Mutating a minibinder against a Staphylococcaceae PBECR4 domain

The starting design is a 66-residue, three-helix minibinder set against a PBECR4 domain-containing protein from Staphylococcaceae. Its structures and all effects on binding are computed, not measured.

Target sequence: MNKYYIINSLNEIDLQMVVNDYLESFTKERLLIHTTYEKLKEFEIRFSKRDIHHLLGFHKVINKNNHATKTLQSILEGNLTIKEMRKHPNFGEIKNRLLNYNFLHKCFIDKKIKLCVIPKEKNKNPQKLEVVFIDHHNDIRMLLGLKMDCSKKYYVPATMYQMNDSSVYNRTKRTNITSIEWKPY

Starting design: SAVLDLLERALLAGEQGEDASDFLYFILDDESEGELSEQDRADVREIIEYAEAYQRRRRAASDDDQ

Here is the predicted structure of the unmutated complex.
Amino acid sequence: MNKYYIINSLNEIDLQMVVNDYLESFTKERLLIHTTYEKLKEFEIRFSKRDIHHLLGFHKVINKNNHATKTLQSILEGNLTIKEMRKHPNFGEIKNRLLNYNFLHKCFIDKKIKLCVIPKEKNKNPQKLEVVFIDHHNDIRMLLGLKMDCSKKYYVPATMYQMNDSSVYNRTKRTNITSIEWKPY
Amino acid sequence: SAVLDLLERALLAGEQGEDASDFLYFILDDESEGELSEQDRADVREIIEYAEAYQRRRRAASDDDQ
Repeated sequence: MNKYYIINSLNEIDLQMVVNDYLESFTKERLLIHTTYEKLKEFEIRFSKRDIHHLLGFHKVINKNNHATKTLQSILEGNLTIKEMRKHPNFGEIKNRLLNYNFLHKCFIDKKIKLCVIPKEKNKNPQKLEVVFIDHHNDIRMLLGLKMDCSKKYYVPATMYQMNDSSVYNRTKRTNITSIEWKPY
Repeated sequence: SAVLDLLERALLAGEQGEDASDFLYFILDDESEGELSEQDRADVREIIEYAEAYQRRRRAASDDDQ
């Protein structure tokens, strides 16, 4: 059974619960995905403990000199809360990421993501994303982009944000996802 | 240079309506990516500041057009 922390409104966000939920839901097993694309029929995703930091955009609103690990530790200890984070003048830039944190669960826990994008054009892919998940969540379109790990053996989450209407990925061919499976390390 | 390539990619991402800086933070935080010198890290942080400011200006201009 997939019981996880659900975000319903900005005022209710408990950052400690978000980070704990992420660690429990995504970092304890590896994710295996099958597709209909001949050149990428199967691939693995690994979520590291620190990935949630850049996925939720904490780097945009927290002291730039802080490591992701230190920021996440402060959240886990209860020393950095949503109340403090909201005081940052740039908080509005990450508000939709926080409100739509559960996009990750829609995709990989509830397994409701049916399509992905595998970008092929180098000059229209400056982030060098290798697999992109796009779907609606809470009336906006969310994007999760993956990059290949330096080991060349699995993909890691690199970015998550509200998709803009001008995004090149709006025009890129979709690939069907045929299964989503969690496997032990 | 690798630093100039990262700046060009950040600007292009922003022009295409994508996030302009997350991949740069990913590079700074990824311990398994090659060892960046302290100067390279400082340069990447400056690129991040520029890219985020650029994106803010684009968003402000878009709101004014509504």

Binder helix 1 lies against a target loop at Pro126, and binder Glu18, just beyond that helix, hydrogen-bonds to target Tyr161 and Ser167. Binder Asp19 and Asp22 both form salt bridges with target Lys60 and Arg97. Along helix 2, binder Tyr25 meets target His59 and binder Phe26 rests on the target's strands, while helix 3 reaches target Lys60, Lys64, Asn90 and Glu93. This design is the first running best.

1. The mutant with L12A and Q16P is a far poorer predicted binder. Both helix 1 residues originally lean on target Pro126, and the mutant has no reliable placement. Alanine offers less surface and proline cannot donate a backbone hydrogen bond, so lost packing and a disturbed helix end are both plausible causes.

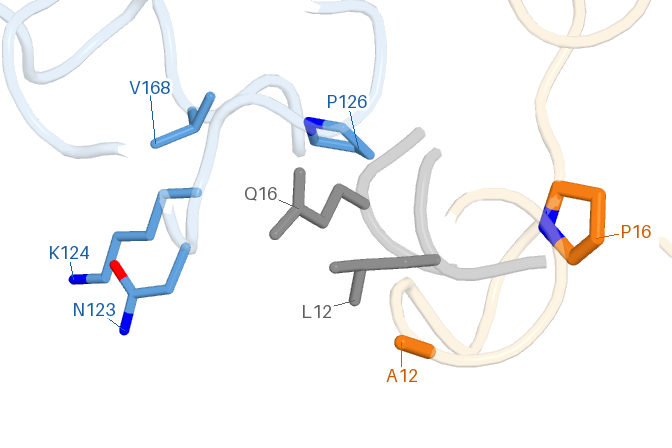
Q16P and L12A overlaid on the earlier pose near target Pro126 and Val168, with old side chains gray, new ones orange and target residues blue. Throughout, dashed lines are the polar contacts of just the one model drawn; some don't hold up in repeat predictions, and the text doesn't count them.

2. Combining D22Y with R56Q gives a far poorer predicted binder, with no dependable pose. Binder Asp22 had paired with target Lys60 and Arg97 and hydrogen-bonded to target His59 and Thr159, while binder Arg56 had paired with target Glu93. Neutral replacements cannot make those salt bridges, and tyrosine may also be too bulky.

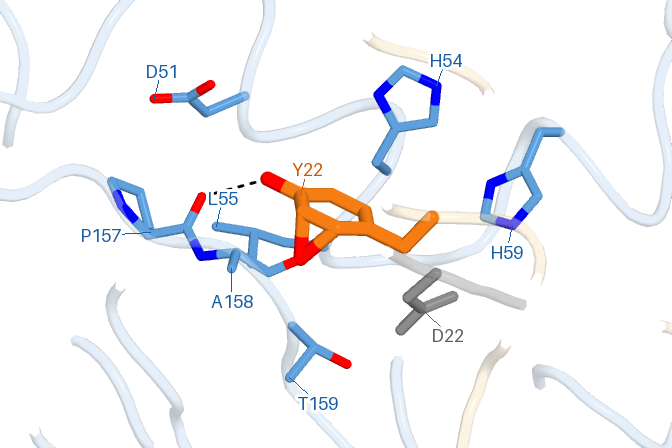
D22Y beside target His54, His59 and Thr159.

3. Q16S, I27V, V44L and A53D together make a far poorer predicted binder whose position is uncertain. Of these binder residues, only Gln16 had a steady target contact, with Pro126. The other mutations might disturb the packing of helices 2 and 3, but the contacts do not settle the cause.

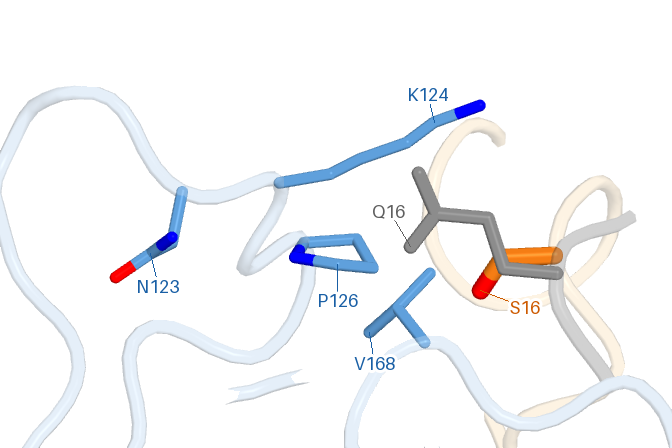
Q16S near target Lys124, Pro126 and Val168.

4. With L12A and F26R, the mutant is a poorer predicted binder. Binder Ala12 still touches target Pro126. Binder Phe26 had covered target Lys147, Val156 and Ala158, whereas arginine hydrogen-bonds to the backbone of target Gln127 and lies against target Thr159. The pose shifts, and binder Ala13 and Gln16 leave target Pro126. A largely nonpolar patch beside a lysine probably suits a ring better than another positive charge.

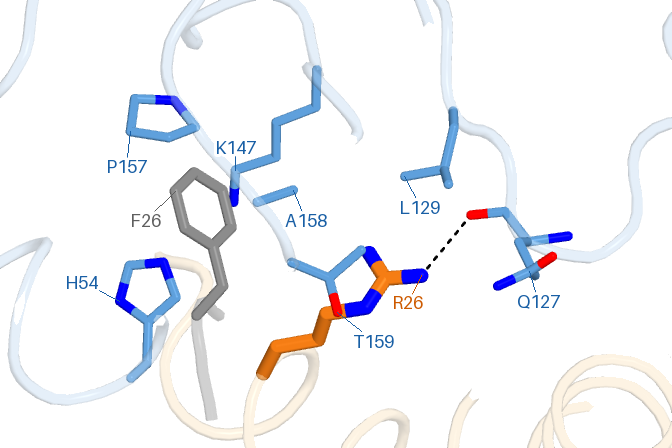
F26R among target Gln127, Lys147, Ala158 and Thr159.

5. I48Y and E52L, both in helix 3, yield a better predicted binder. Binder Ile48 had no steady target contact, but tyrosine lies against target His59 and hydrogen-bonds to its side chain and backbone. At binder position 52, nonpolar contact with target Lys60 replaces a salt bridge. Binder Asp22 also loses its bridge to that lysine, while binder Asp29 gains one with target Arg50. Tyrosine's reach and leucine's fit against the lysine's carbon chain may both help. Both mutations enter the running best.

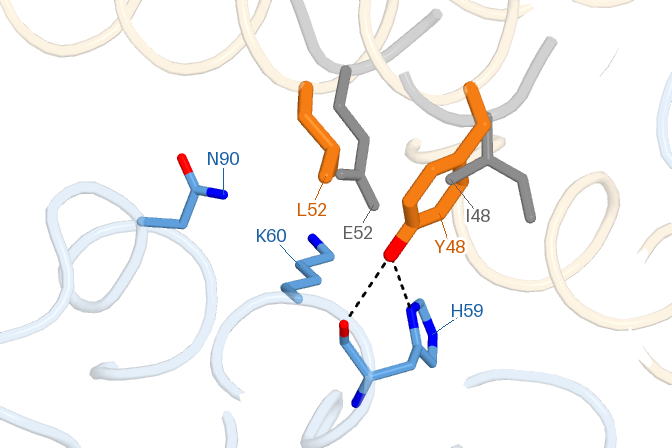
E52L and I48Y with target His59, Lys60 and Asn90.

6. The mutant carrying A2I, D19P, F23Q and Y48I is a far poorer predicted binder and finds no convincing pose. Binder Ala2 had no steady contact, but Asp19 had bridged target Lys60 and Arg97, Phe23 had touched target Gln127, and Tyr48 had bonded to target His59. With so much altered at once, no single mutation can be blamed.

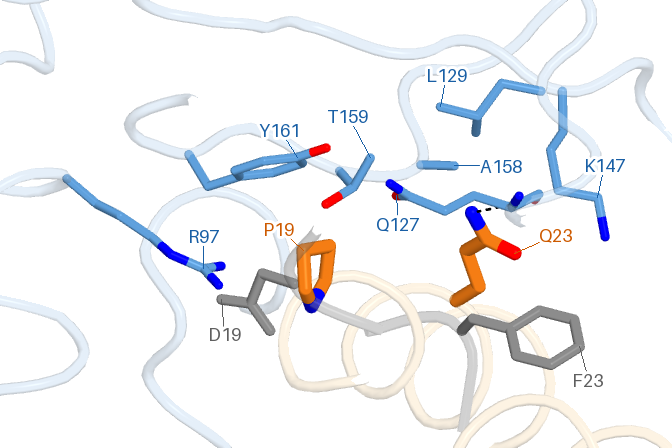
D19P and F23Q near target Arg97, Gln127 and Tyr161.

7. A far poorer predicted binder results from L12F, E18D, D19T and R58Y. In a shifted pose, binder Asp18 takes over the salt bridges to target Lys60 and Arg97, giving up Glu18's hydrogen bonds to target Tyr161 and Ser167. Binder Thr19 turns to target Gln127, Phe12 loses leucine's contact with target Pro126, and Tyr58 makes no steady contact. Keeping the salt bridges seems insufficient when the loop moves and helix 1 loses its hold.

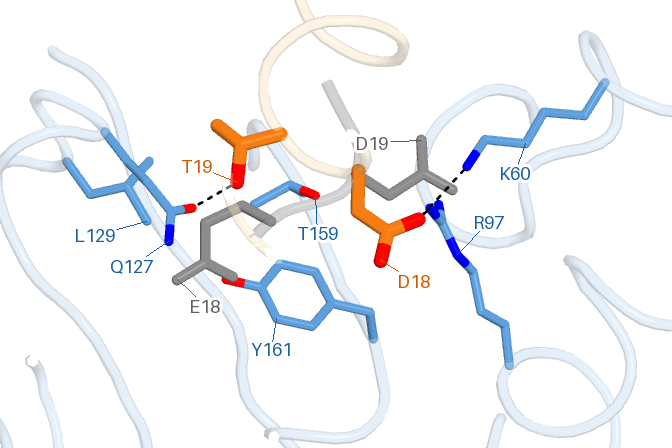
E18D and D19T near target Lys60, Arg97 and Gln127, with the old binder overlaid on the new pose.

8. Q16E with D19F makes a far poorer predicted binder that cannot be placed reliably. In the running best, binder Gln16 touches target Val168 and bonds through its backbone to target Ser166 and Ser167. Glutamate could in principle keep those bonds but adds a charge, while phenylalanine removes binder Asp19's salt bridges and may crowd the loop near target Tyr161.

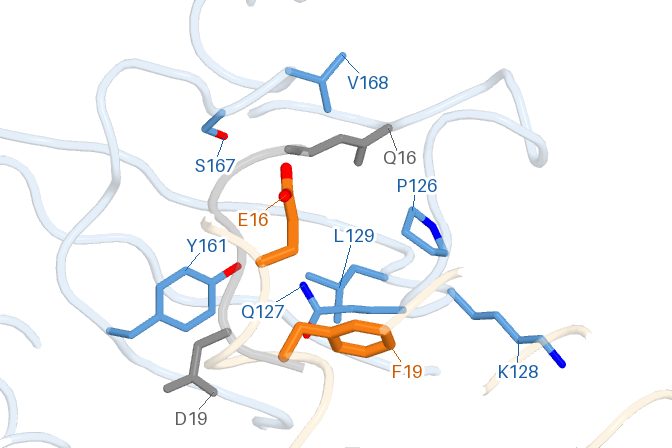
D19F and Q16E overlaid on the earlier pose near target Gln127, Tyr161 and Val168.

9. The R9K and E18K mutant is a far poorer predicted binder, without a trustworthy pose. Binder Arg9 had hydrogen-bonded to the backbone of target Pro126, and lysine keeps its charge but has fewer donor groups. At binder position 18, lysine reverses the charge and cannot accept hydrogen bonds from target Tyr161 and Ser167 as glutamate can.

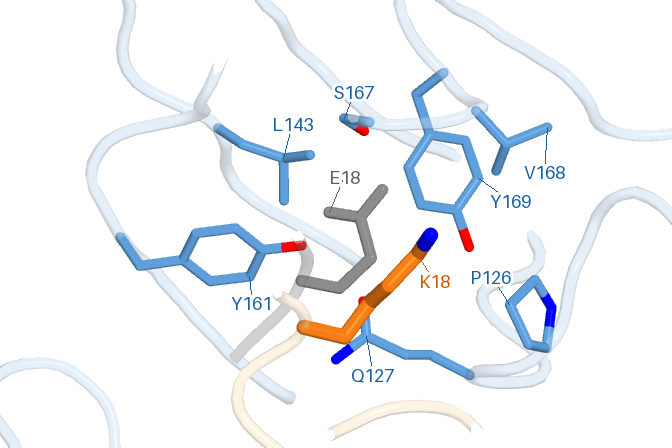
E18K beside target Tyr161, Ser167 and Tyr169.

10. Pairing R9K with D22S also gives a far poorer predicted binder with no settled position. Binder Asp22 had bonded to target His59 and Thr159 and paired with target Arg97. Serine can hydrogen-bond but is shorter and uncharged. Because R9K is shared with mutant 9, the loss of binder Arg9 could contribute to both results.

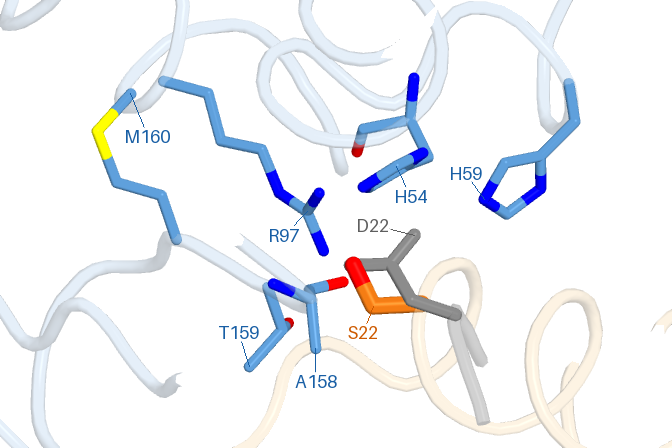
D22S overlaid on the earlier pose near target His59, Arg97 and Thr159.

11. With A20H and Y48S, the design is a far poorer predicted binder and its placement is unresolved. Binder Ala20 only grazed target Gln127, so histidine adds bulk close to the target. Serine at binder position 48 is probably too short to reproduce tyrosine's packing and hydrogen bonds with target His59.

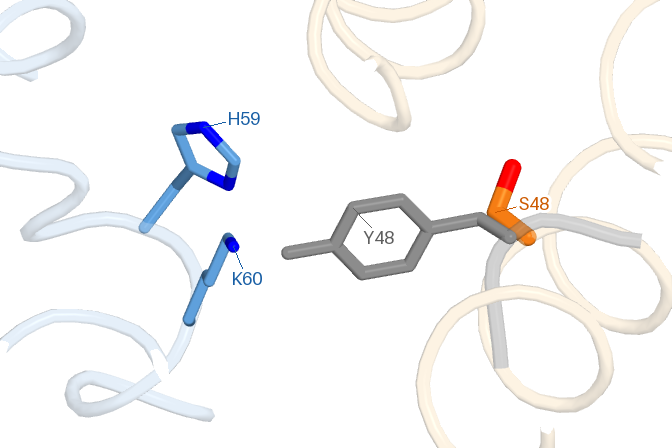
Y48S overlaid on the earlier pose beside target His59 and Lys60.

12. A20M and L52E produce a far poorer predicted binder. Binder Met20 makes fuller contact with target Gln127 than alanine did. Binder Glu52 regains its salt bridge with target Lys60 but sits near the like charge of target Glu93. Binder Arg9 and Gln16 also lose their hydrogen bonds to target Pro126 and to Ser166 and Ser167, respectively. Repulsion at position 52, displacement by methionine, or both may outweigh the new contacts.

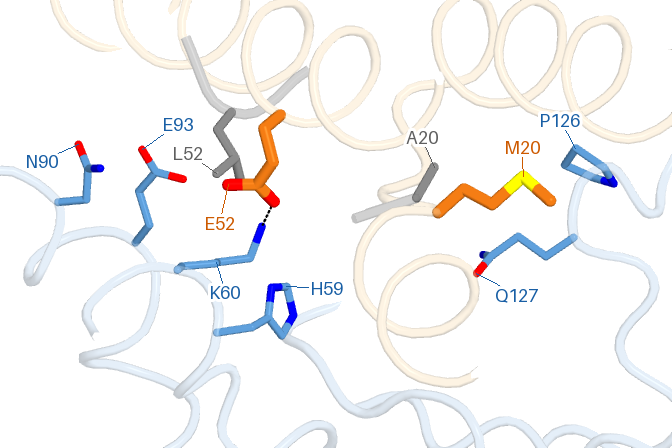
L52E and A20M with target Lys60, Glu93 and Gln127.

13. The mutant with L12F, E18M, A20S and F23H is a poorer predicted binder. Binder Phe12 keeps contact with target Pro126, and Ser20, like alanine, only brushes target Gln127. Binder Met18 trades glutamate's hydrogen bonds for packing against target Pro126, Gln127 and Tyr169, while binder His23 loses phenylalanine's contact with target Gln127. Binder Arg9 and Ala13 no longer rest on target Pro126. The new packing apparently does not repay these losses.

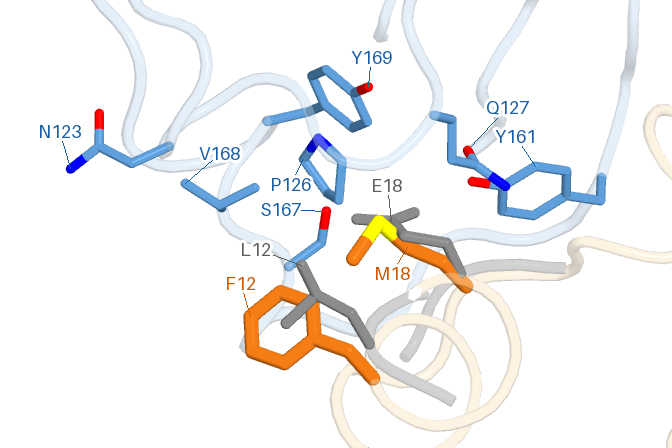
E18M and L12F near target Pro126, Tyr161 and Tyr169.

14. D19V together with Q55Y is a far poorer predicted binder, lacking a credible pose. Binder Asp19 had paired with target Lys60 and Arg97, and binder Gln55 had hydrogen-bonded to the same lysine. Branched valine may fit the loop badly, or tyrosine may crowd the lysine; the two effects cannot be separated.

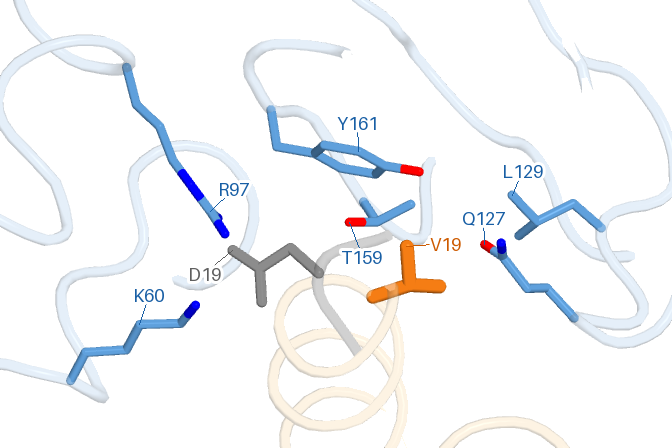
D19V near target Lys60, Arg97 and Tyr161.

15. A13M, G14L, D19P and S32E give a better predicted binder. Binder Met13 extends alanine's contact with target Pro126 to Gln127, Glu32 gains contact with target Cys150, and Leu14, like glycine, has no steady target contact. Binder Pro19 gives up aspartate's salt bridges but stays against target Tyr161, and the backbones of binder Gln16 and Gly17 now bond to target Asn164. Proline may stiffen the loop and leucine may steady helix 1, though neither effect is isolated. D19P also appeared in mutant 6, so its accompanying mutations matter. All four enter the running best.

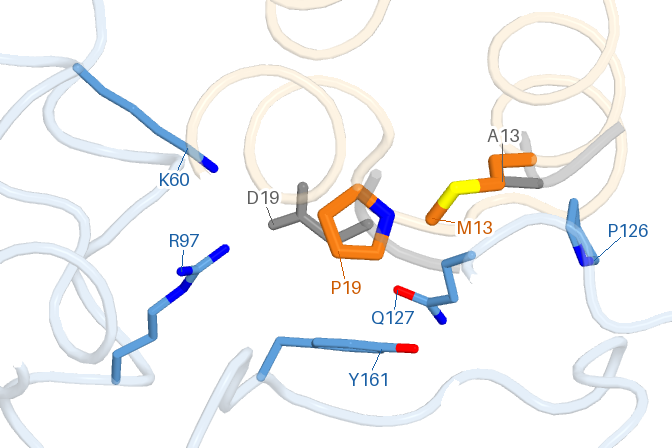
D19P and A13M with target Pro126, Gln127 and Tyr161.

16. With R45A and Q55E, the mutant is about as good a predicted binder as the running best. Binder position 45 has no steady target contact either way. Binder Gln55 had hydrogen-bonded to target Glu93, whereas glutamate pairs with target Lys60 while sitting close to that acid. Attraction and repulsion may roughly cancel, and neither mutation is kept.

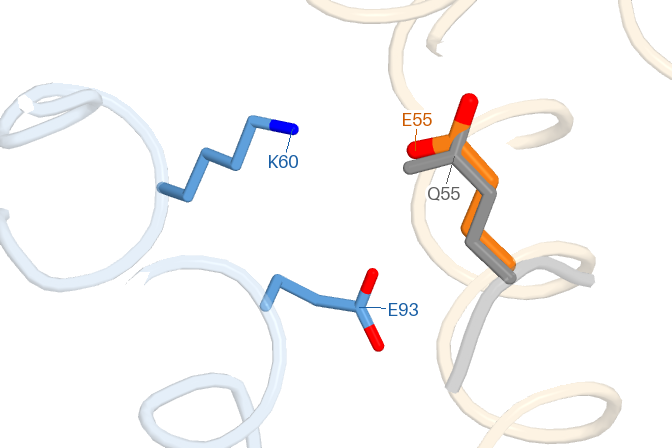
Q55E with target Lys60 and Glu93.

17. P19R, D22Y, F23Y and L52E make a far poorer predicted binder with no clear pose. Binder Pro19 had touched target Tyr161, Phe23 target Gln127, and Leu52 target Lys60 and Asn90. Replacing binder Asp22 removes its salt bridges to target Lys60 and Arg97, while binder Arg19 would bring a positive charge near them. That mismatch is a plausible contributor.

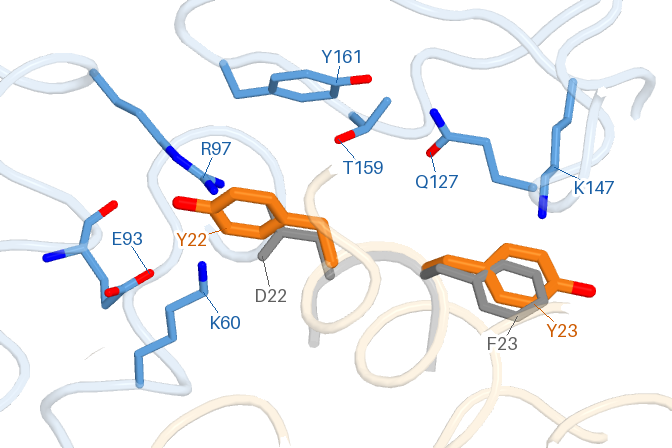
D22Y and F23Y overlaid on the earlier pose near target Lys60, Arg97 and Gln127.

The overall best is mutant 15, which carries A13M, G14L, D19P, S32E, I48Y and E52L. It is a far better predicted binder than the starting design, and its interface is modelled with confidence.

Final design: SAVLDLLERALLMLEQGEPASDFLYFILDDEEEGELSEQDRADVREIYEYALAYQRRRRAASDDDQ

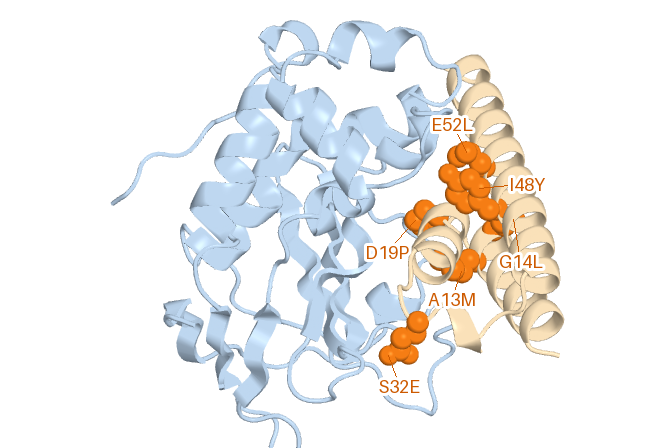
The final complex, with the target pale blue, the binder pale orange and the side chains that differ from the start as orange spheres.

Every mutant combines mutations, so the preferences at individual positions are inferences. Around target Pro126 and Gln127, the predictions favor binder Arg9 as a hydrogen-bond donor, with nonpolar Leu12, Met13 and Phe23 for packing. In the binder's first loop they favor Glu18, bonding to target Tyr161, Asn164 and Ser167. Binder position 19 can be proline when Asp22 remains to pair with target Lys60 and Arg97.

Elsewhere, the favored pattern is aromatic Tyr25 and Tyr48 against target His59, Phe26 against target Lys147 and Ala158, and Leu52 against target Lys60 and Asn90. Binder Asp29 and Arg59 supply opposite charges for target Arg50 and Glu93.

The changes to avoid are those found only in poorer predicted binders: replacing binder Arg9, Glu18 or Asp22, shrinking Tyr48, enlarging Ala20, putting a positive charge at position 19 or 26, and returning glutamate to position 52. On this target, the predictions favor close packing around the charged site at Lys60 and Arg97 over simply adding salt bridges.